The target is the DDE-1 domain of human Tigger transposable element-derived protein 6: YSPDDIFNADETGVFFQLLPQHTLAAKGDHCRGGKKAKQRLTALFCCNASGTEKMRPLIVGRSASPHCLKNIHSLPCDYRANQWAWMTRDLFNEWLMQVDARMKRAERRILLLIDNCSAHNMLPHLERIQVGYLPSNCTAVLQPLNLGIIHTMKVLYQSHLLKQILLKLNSSEDQEEVDIKQAIDMIAAAWWSVKPSTVVKCW

The starting design is an 87-residue minibinder: MVEELTKEELKEVIKILKEIIKASRKGDVDPIEAMKKAMKKSPAFRKLVEYALEKGEYEEALQAILAAMDGEYDLAEKLLKIVEAEQ

Predicted complex (target, then binder):
């Protein structure tokens, strides 16, 4: 496979505000003990080894129909929901089948490198994607998204979040919390801002 | 020649950030909400964030803030010790 046709996908957690006090925090989280639970999203990222191709992020949130997404015609990311905002087999496989269909239409074959977590361990039949599982003892060393790409994206995202907080503080209007639409917009902005040279260095 | 924080302002920011990291590590506060409150209540903290984002000054302090917001408290403390040692 050429570097253009070798891909890596991985997930990360993204936080943007506290949940209302009536929402239970997950057991074992650092915000346990009667505090408001963090609003958490899971973001799935995918890019190739050459840094020339990034896929739309898949965002998993807790709300199926967030109020701030009402009447939004388009999002810069795909959005799905479940009770815990976790990546599941069903969601990952839905995404993977969409990628496979895209590769089939493009008459293209790719190698996709992923870890072998529970969401990734029972894949559908794929026509154009060859899956390579990274050894669990080597993921932190060999997985390009873990080596720096997600870190770079998170630094950019947190910078955008901090800017939004400042803008809301400087507004003469209401100081509204950052909502999920703003979080999705900032995740996408951060992802598309990661330079090809950064991607190549991580491989 | 560029506006900077005074030594007293920077000491205030370091103190606030230490408190946020300690409380967040214990689970007593959410670090993102604590940063919002700090920017509301402390002009020095707000000034540091504004200058770091606009001018690229105070890079280690900004990186400590960003790390704490991501829940990376060991990294945030390491970066903050660097800031403290340079002042």
């Amino acid at each position: 496979y050429s570097p253009d046709d070798i891909f890596n996908a991985d997930e990360t957690g993204v936080f943007f505000q506290l949940l209302p006090q009536h929402t239970l925090a997950a057991k074992g989280d650092h915000c346990r003990g009667g505090k408001k639970a963090k609003q958490r999203l899971t973001a799935l990222f995918c890019c190739n080894a050459s840094g020339t191709e990034k896929m739309r992020p898949l965002i998993v949130g807790r709300s199926a129909s967030p109020h701030c997404l009402k009447n939004i015609h388009s999002l810069p990311c795909d959005y799905r929901a479940n009770q815990w905002a976790w990546m599941t087999r069903d969601l990952f496989n839905e995404w993977l089948m969409q990628v496979d269909a895209r590769m089939k239409r493009a008459e293209r074959r790719i190698l996709l490198l992923i870890d072998n977590c529970s969401a990734h361990n029972m894949l559908p039949h794929l026509e154009r994607i060859q899956v390579g599982y990274l050894p669990s003892n080597c993921t932190a060393v060999l997985q390009p998204l873990n080596l720096g790409i997600i870190h770079t994206m998170k630094v950019l995202y947190q910078s955008h979040l901090l800017k939004q907080i400042l803008l809301k503080l400087n507004s003469s209007e209401d100081q509204e919390e950052v909502d999920i639409k703003q979080a999705i917009d900032m995740i996408a902005a951060a992802w598309w801002s990661v330079k090809p040279s950064t991607v190549v260095k991580c491989w | 020649m560029v506006e900077e924080l005074t030594k007293e302002e920077l000491k205030e920011v370091i103190k606030i950030l230490k408190e946020i990291i300690k409380a967040s590590r214990k689970g007593d506060v959410d670090p993102i909400e604590a940063m919002k409150k700090a920017m509301k209540k402390s002009p020095a903290f707000r000034k540091l964030v504004e200058y770091a984002l606009e001018k690229g000054e105070y890079e280690e302090a900004l990186q400590a803030i960003l790390a704490a917001m991501d829940g990376e408290y060991d990294l945030a403390e390491k970066l903050l010790k660097i800031v403290e040692a340079e002042q």

The site centres on a target helix running through K154 to N170, with a hydrophobic face formed by L161, L162, I165, L166 and L169. Nearby target loops add F15, L18 and the positively charged K38. The binder meets this surface mainly with its second, third and fourth helices. All structures and binding effects here are computed, not measured.

## Trial 1: K40Q/Y73E

Binder K40, in helix 2, rests on target L169, while binder Y73, in helix 5, grazes target K38. What does K40Q/Y73E do?

Prediction: The pair underperforms in silico and is dropped. The model finds no reliable pose, so contacts cannot explain the loss, and neither mutation can be singled out.

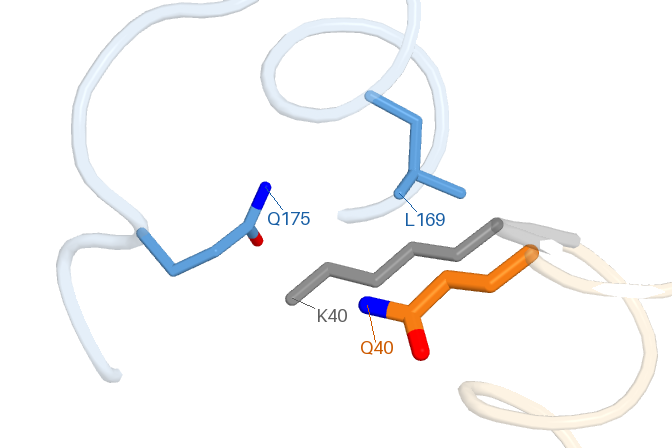
K40Q near target L169 and Q175, with the old side chain gray, the new one orange and target residues blue. Only one of the repeated predictions is pictured each time, with dashes for its possible hydrogen bonds; the description keeps to bonds found in a majority of the models.

## Trial 2: I82E

Binder I82 sits in helix 5 and has no lasting contact with the target. Does adding a charge with I82E matter?

Prediction: The modelled interaction is essentially unchanged, and I82 stays. The glutamate also stays clear of the target, although some contacts shift elsewhere.

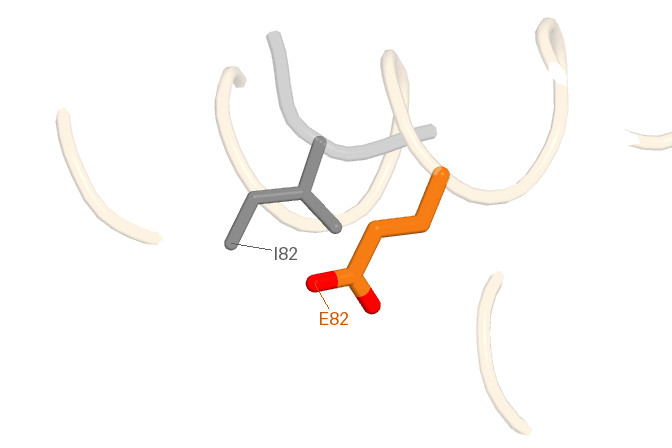
I82E, with no target residue close enough to show.

## Trial 3: G71E

Binder G71, in the loop after helix 4, does not engage the target. What happens when G71E gives it an acidic side chain?

Prediction: The variant ties with the starting design and is not kept. E71 lies against target F15 and forms a salt bridge with target K38, a reminder that plausible new contacts need not bring a net gain.

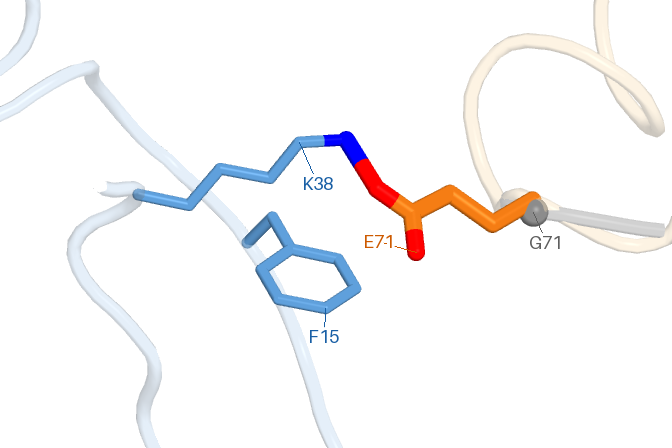
G71E with target F15 and K38.

## Trial 4: E33N/G71E

Binder E33, in helix 2, leans on target L18, while binder G71 still has no partner. How does E33N/G71E fare?

Prediction: It is a slightly better predicted binder, and both mutations carry forward. N33 keeps the contact with target L18, and E71 pairs with target K38. Since G71E alone changed little, the gain seems to come from E33N or the combination. A neutral amide may suit the neighbouring leucine better than a charge does.

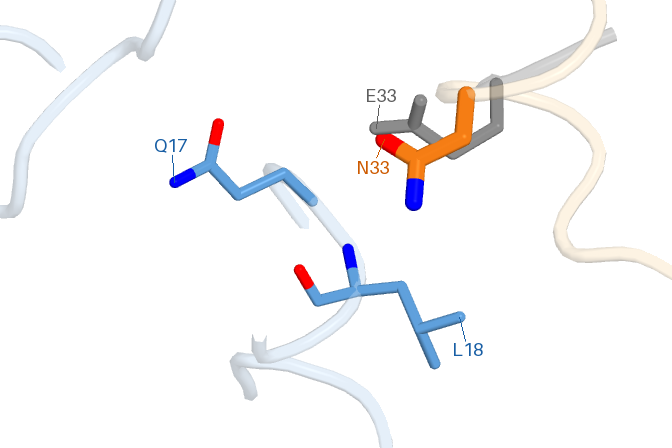
E33N with target Q17 and L18.

## Trial 5: E50H

In helix 3, binder E50 lies against target L166. What is the effect of introducing a ring there with E50H?

Prediction: The modelled interaction gets far weaker, so E50 stays. No dependable pose emerges, leaving it unclear whether the lost charge or the ring's shape is responsible.

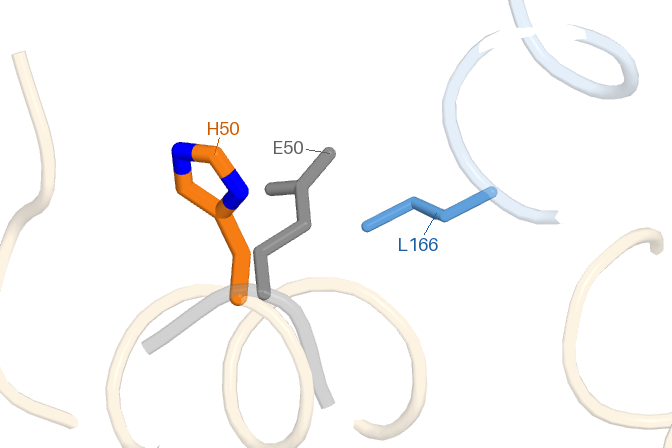
E50H near target L166, with the old binder laid onto the new pose.

## Trial 6: D30V

Binder D30, in the loop before helix 2, touches target L18 and forms a salt bridge with target K38. What if D30V removes its charge?

Prediction: The result is level with the best design so far, which is retained. V30 contacts both target residues, so nonpolar packing may make up for the missing salt bridge.

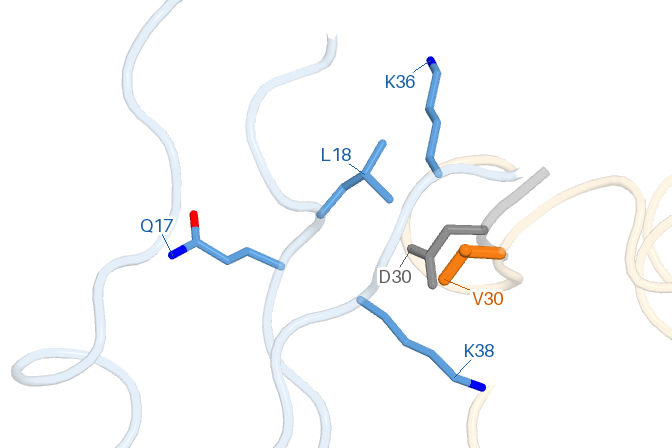
D30V with target Q17, L18, K36 and K38.

## Trial 7: D30Y/E72S

Binder D30 again starts against target L18 and K38, and binder loop residue E72 only brushes target H151. What comes of D30Y/E72S?

Prediction: Computed binding hardly moves, and neither mutation is kept. Y30 touches target L18, G34, A37 and K38 and hydrogen-bonds to the G34 backbone, while S72 finds no regular partner. Binder I32 loses target F15 and binder D70 stops packing against target K154, which may offset the additions.

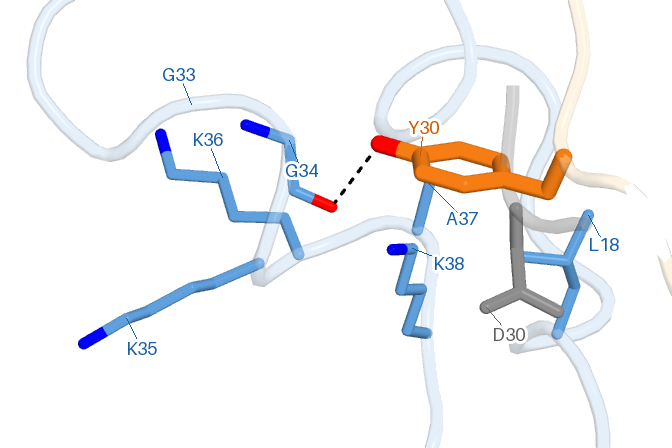
D30Y with target L18 and the stretch from G33 to K38.

## Trial 8: L66A

Binder L66, in helix 4, presses against Q158 on the target helix. How does trimming it with L66A affect the design?

Prediction: L66A outperforms the best design so far in silico and is adopted. A66 touches target V155 as well as Q158, and neighbouring binder I65 now reaches target L162. The small side chain probably lets the two helices fit together more closely.

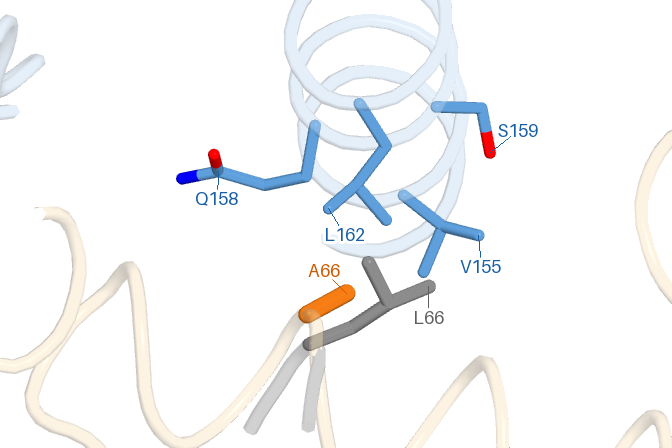
L66A with target V155, Q158, S159 and L162.

## Trial 9: K36Y

From helix 2, binder K36 contacts target I165. What happens when K36Y trades the flexible, charged chain for an aromatic ring?

Prediction: The modelled interaction gets stronger, and Y36 carries forward. The tyrosine spans target L18, I165 and L169, and binder I32 also picks up L18. A broad ring likely covers this hydrophobic patch between loop and helix better than lysine can.

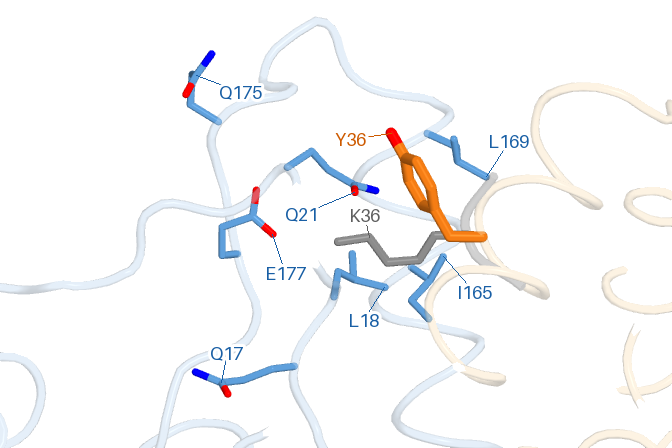
K36Y among target residues including L18, I165 and L169.

## Trial 10: L5P

Binder L5 lies in a loop near the N-terminus, with no persistent target contact. Does restricting its backbone with L5P make a difference?

Prediction: The two designs are comparable by the score, so L5 remains. Proline does not engage the target either, as might be expected for a position outside the interface.

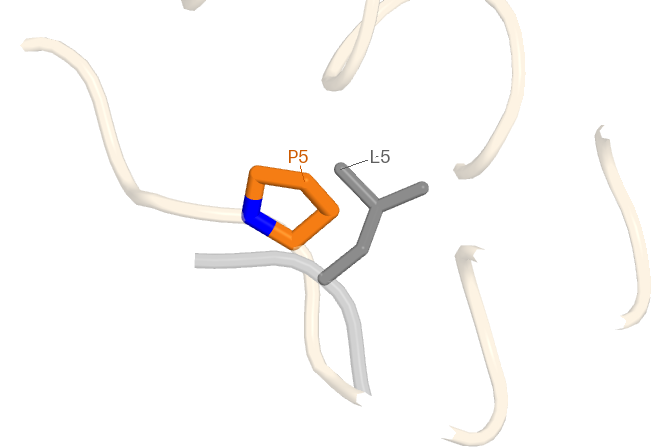
L5P, with no target residue within drawing range.

## Trial 11: D30G

In the best design so far, binder D30 both rests against target K38 and pairs with its charge. What if D30G removes the side chain altogether?

Prediction: This is probably a poorer predicted binder, and D30 stays. G30 only skims target Q21. Valine and tyrosine were tolerated in an earlier design, so any cost may reflect lost packing or a floppier loop more than lost charge.

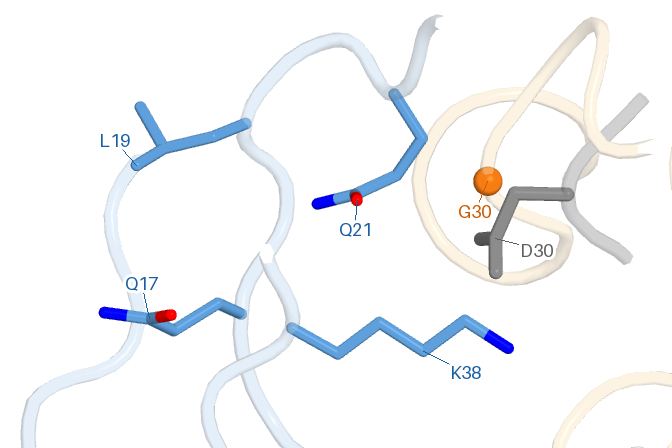
D30G with target Q17, L19, Q21 and K38.

## Trial 12: A66F

Binder A66 sits against target V155 and Q158. How does the helix 4 interface respond to a large ring, A66F?

Prediction: A66F is inferior by the score and is set aside. F66 adds contacts with target S159 and L162, but binder I65 loses L162 and binder R46 loses target L166. Alanine has now beaten both leucine and phenylalanine, suggesting that bulk here props the helices apart.

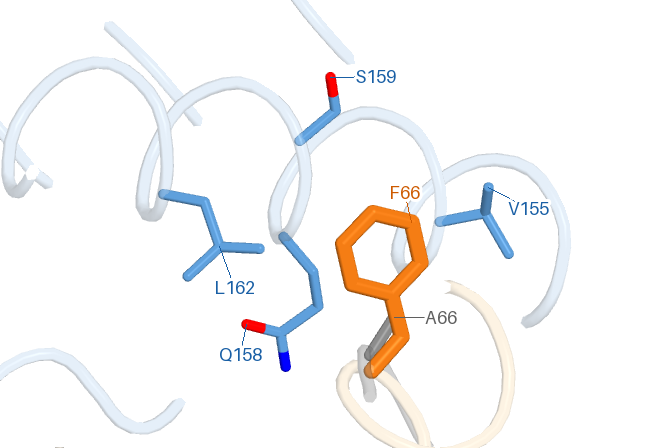
A66F with target V155, Q158, S159 and L162.

## Trial 13: D28E/A34G

Neither binder D28, in a loop, nor binder A34, in helix 2, holds a consistent target contact. What does D28E/A34G change?

Prediction: Modelled binding stays about the same, and the pair is not adopted. Neither new residue engages the target, and the contacts that shift elsewhere bring no clear benefit.

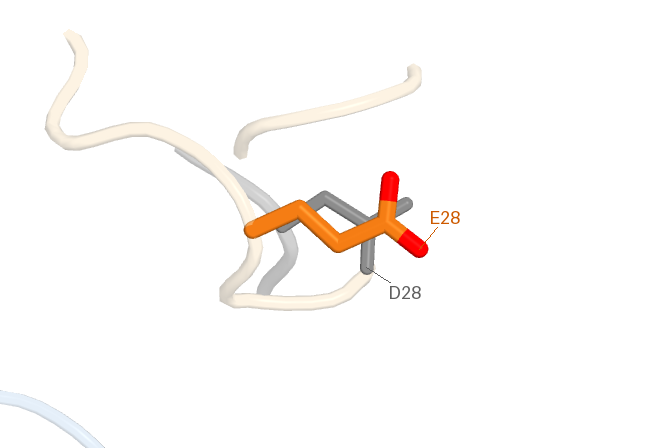
D28E, with no target residue near enough to appear.

## Trial 14: M69F

Binder M69, in helix 4, nestles among target Q158, L161 and L162. What follows when M69F swaps one hydrophobic side chain for another?

Prediction: The variant underperforms by a wide margin in silico, so M69 stays. F69 touches the same residues, but binder D30 loses its salt bridge to target K38, and binder R46 moves from target L166 to L169. A rigid ring may fit poorly where methionine can bend, disturbing the wider interface.

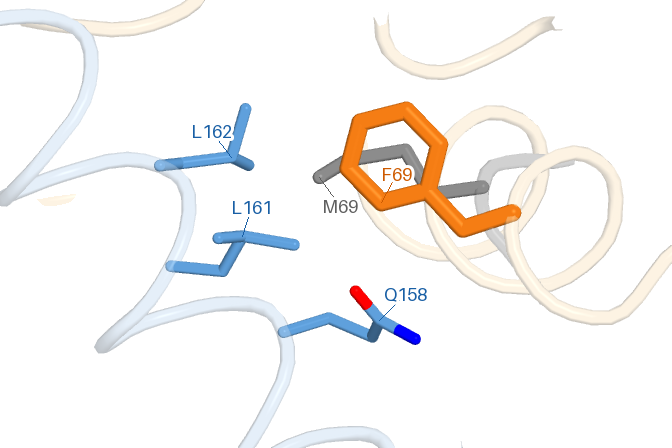
M69F with target Q158, L161 and L162.

## Trial 15: E71M

Binder loop residue E71 touches target F15 and forms a salt bridge with target K38. How does the uncharged replacement E71M compare?

Prediction: The modelled interaction gets weaker, and E71 is retained. M71 still touches F15, but K38 loses its salt bridges to both binder positions 71 and 30, and binder I32 loses F15. Glutamate added little by itself in trial 3, so these wider losses may matter as much as its own charge.

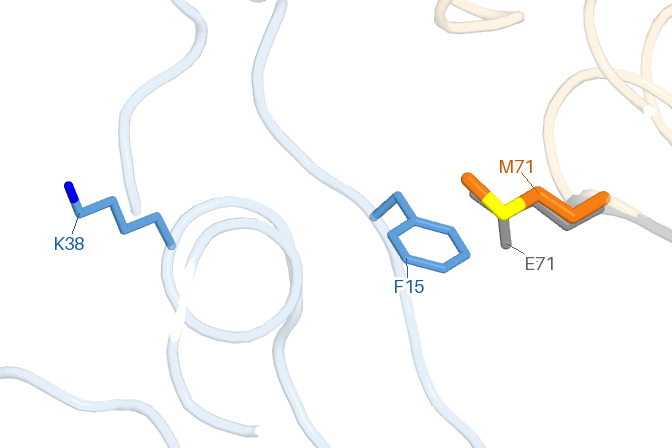
E71M with target F15 and K38.

## Trial 16: M1S/R46K

Binder M1, at the N-terminus, has no regular target partner, while binder R46, in helix 3, lies on target L166. What is the result of M1S/R46K?

Prediction: There is no appreciable change in silico, and neither mutation is kept. S1 stays off the interface. K46 keeps target L166 and hydrogen-bonds to target N170, suggesting that either long, basic side chain can serve.

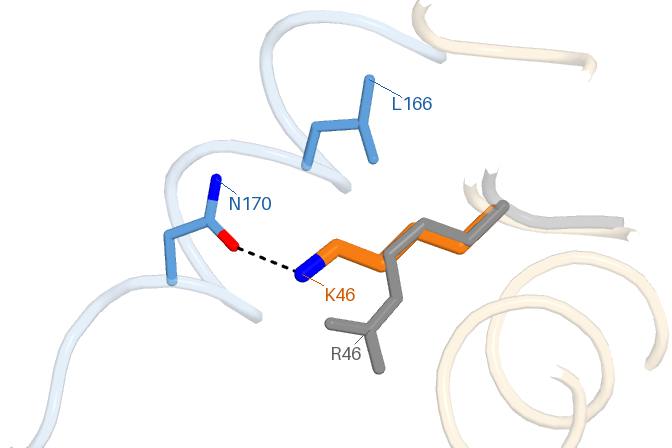
R46K with target L166 and N170.

## The final design

The best design overall comes from trial 9. It carries E33N/K36Y/L66A/G71E and is a far better predicted binder than the start, with a confidently modelled interface.

Its sequence is: MVEELTKEELKEVIKILKEIIKASRKGDVDPINAMYKAMKKSPAFRKLVEYALEKGEYEEALQAIAAAMDEEYDLAEKLLKIVEAEQ

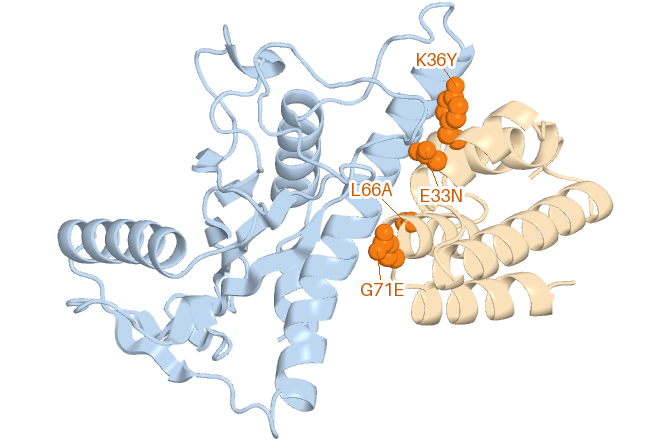
The final complex, with the target pale blue, the binder pale orange and side chains that differ from the start as orange spheres.

## What this target wants

The predictions favor hydrophobic coverage of the target helix, with side chains sized to fit. The clearest gains come from a tyrosine at binder position 36, spanning target L18, I165 and L169, and a small alanine at binder position 66, facing target V155 and Q158. Flexible methionine suits binder position 69, against target L161 and L162. Binder I32, M39, V49, L53 and I65 complete the nonpolar surface, although no trial varies them.

Around that core, the predictions favor keeping binder E50 beside target L166, and slightly favor binder N33 together with E71. Binder D30 and E71 both pair with target K38, though position 30 also tolerates uncharged side chains that preserve packing.

In the binder, the predictions argue against phenylalanine at 66 or 69, histidine at 50, methionine at 71, the K40Q/Y73E pair and probably glycine at 30. Mutations away from the interface make little difference, and extra contacts alone do not guarantee stronger predicted binding.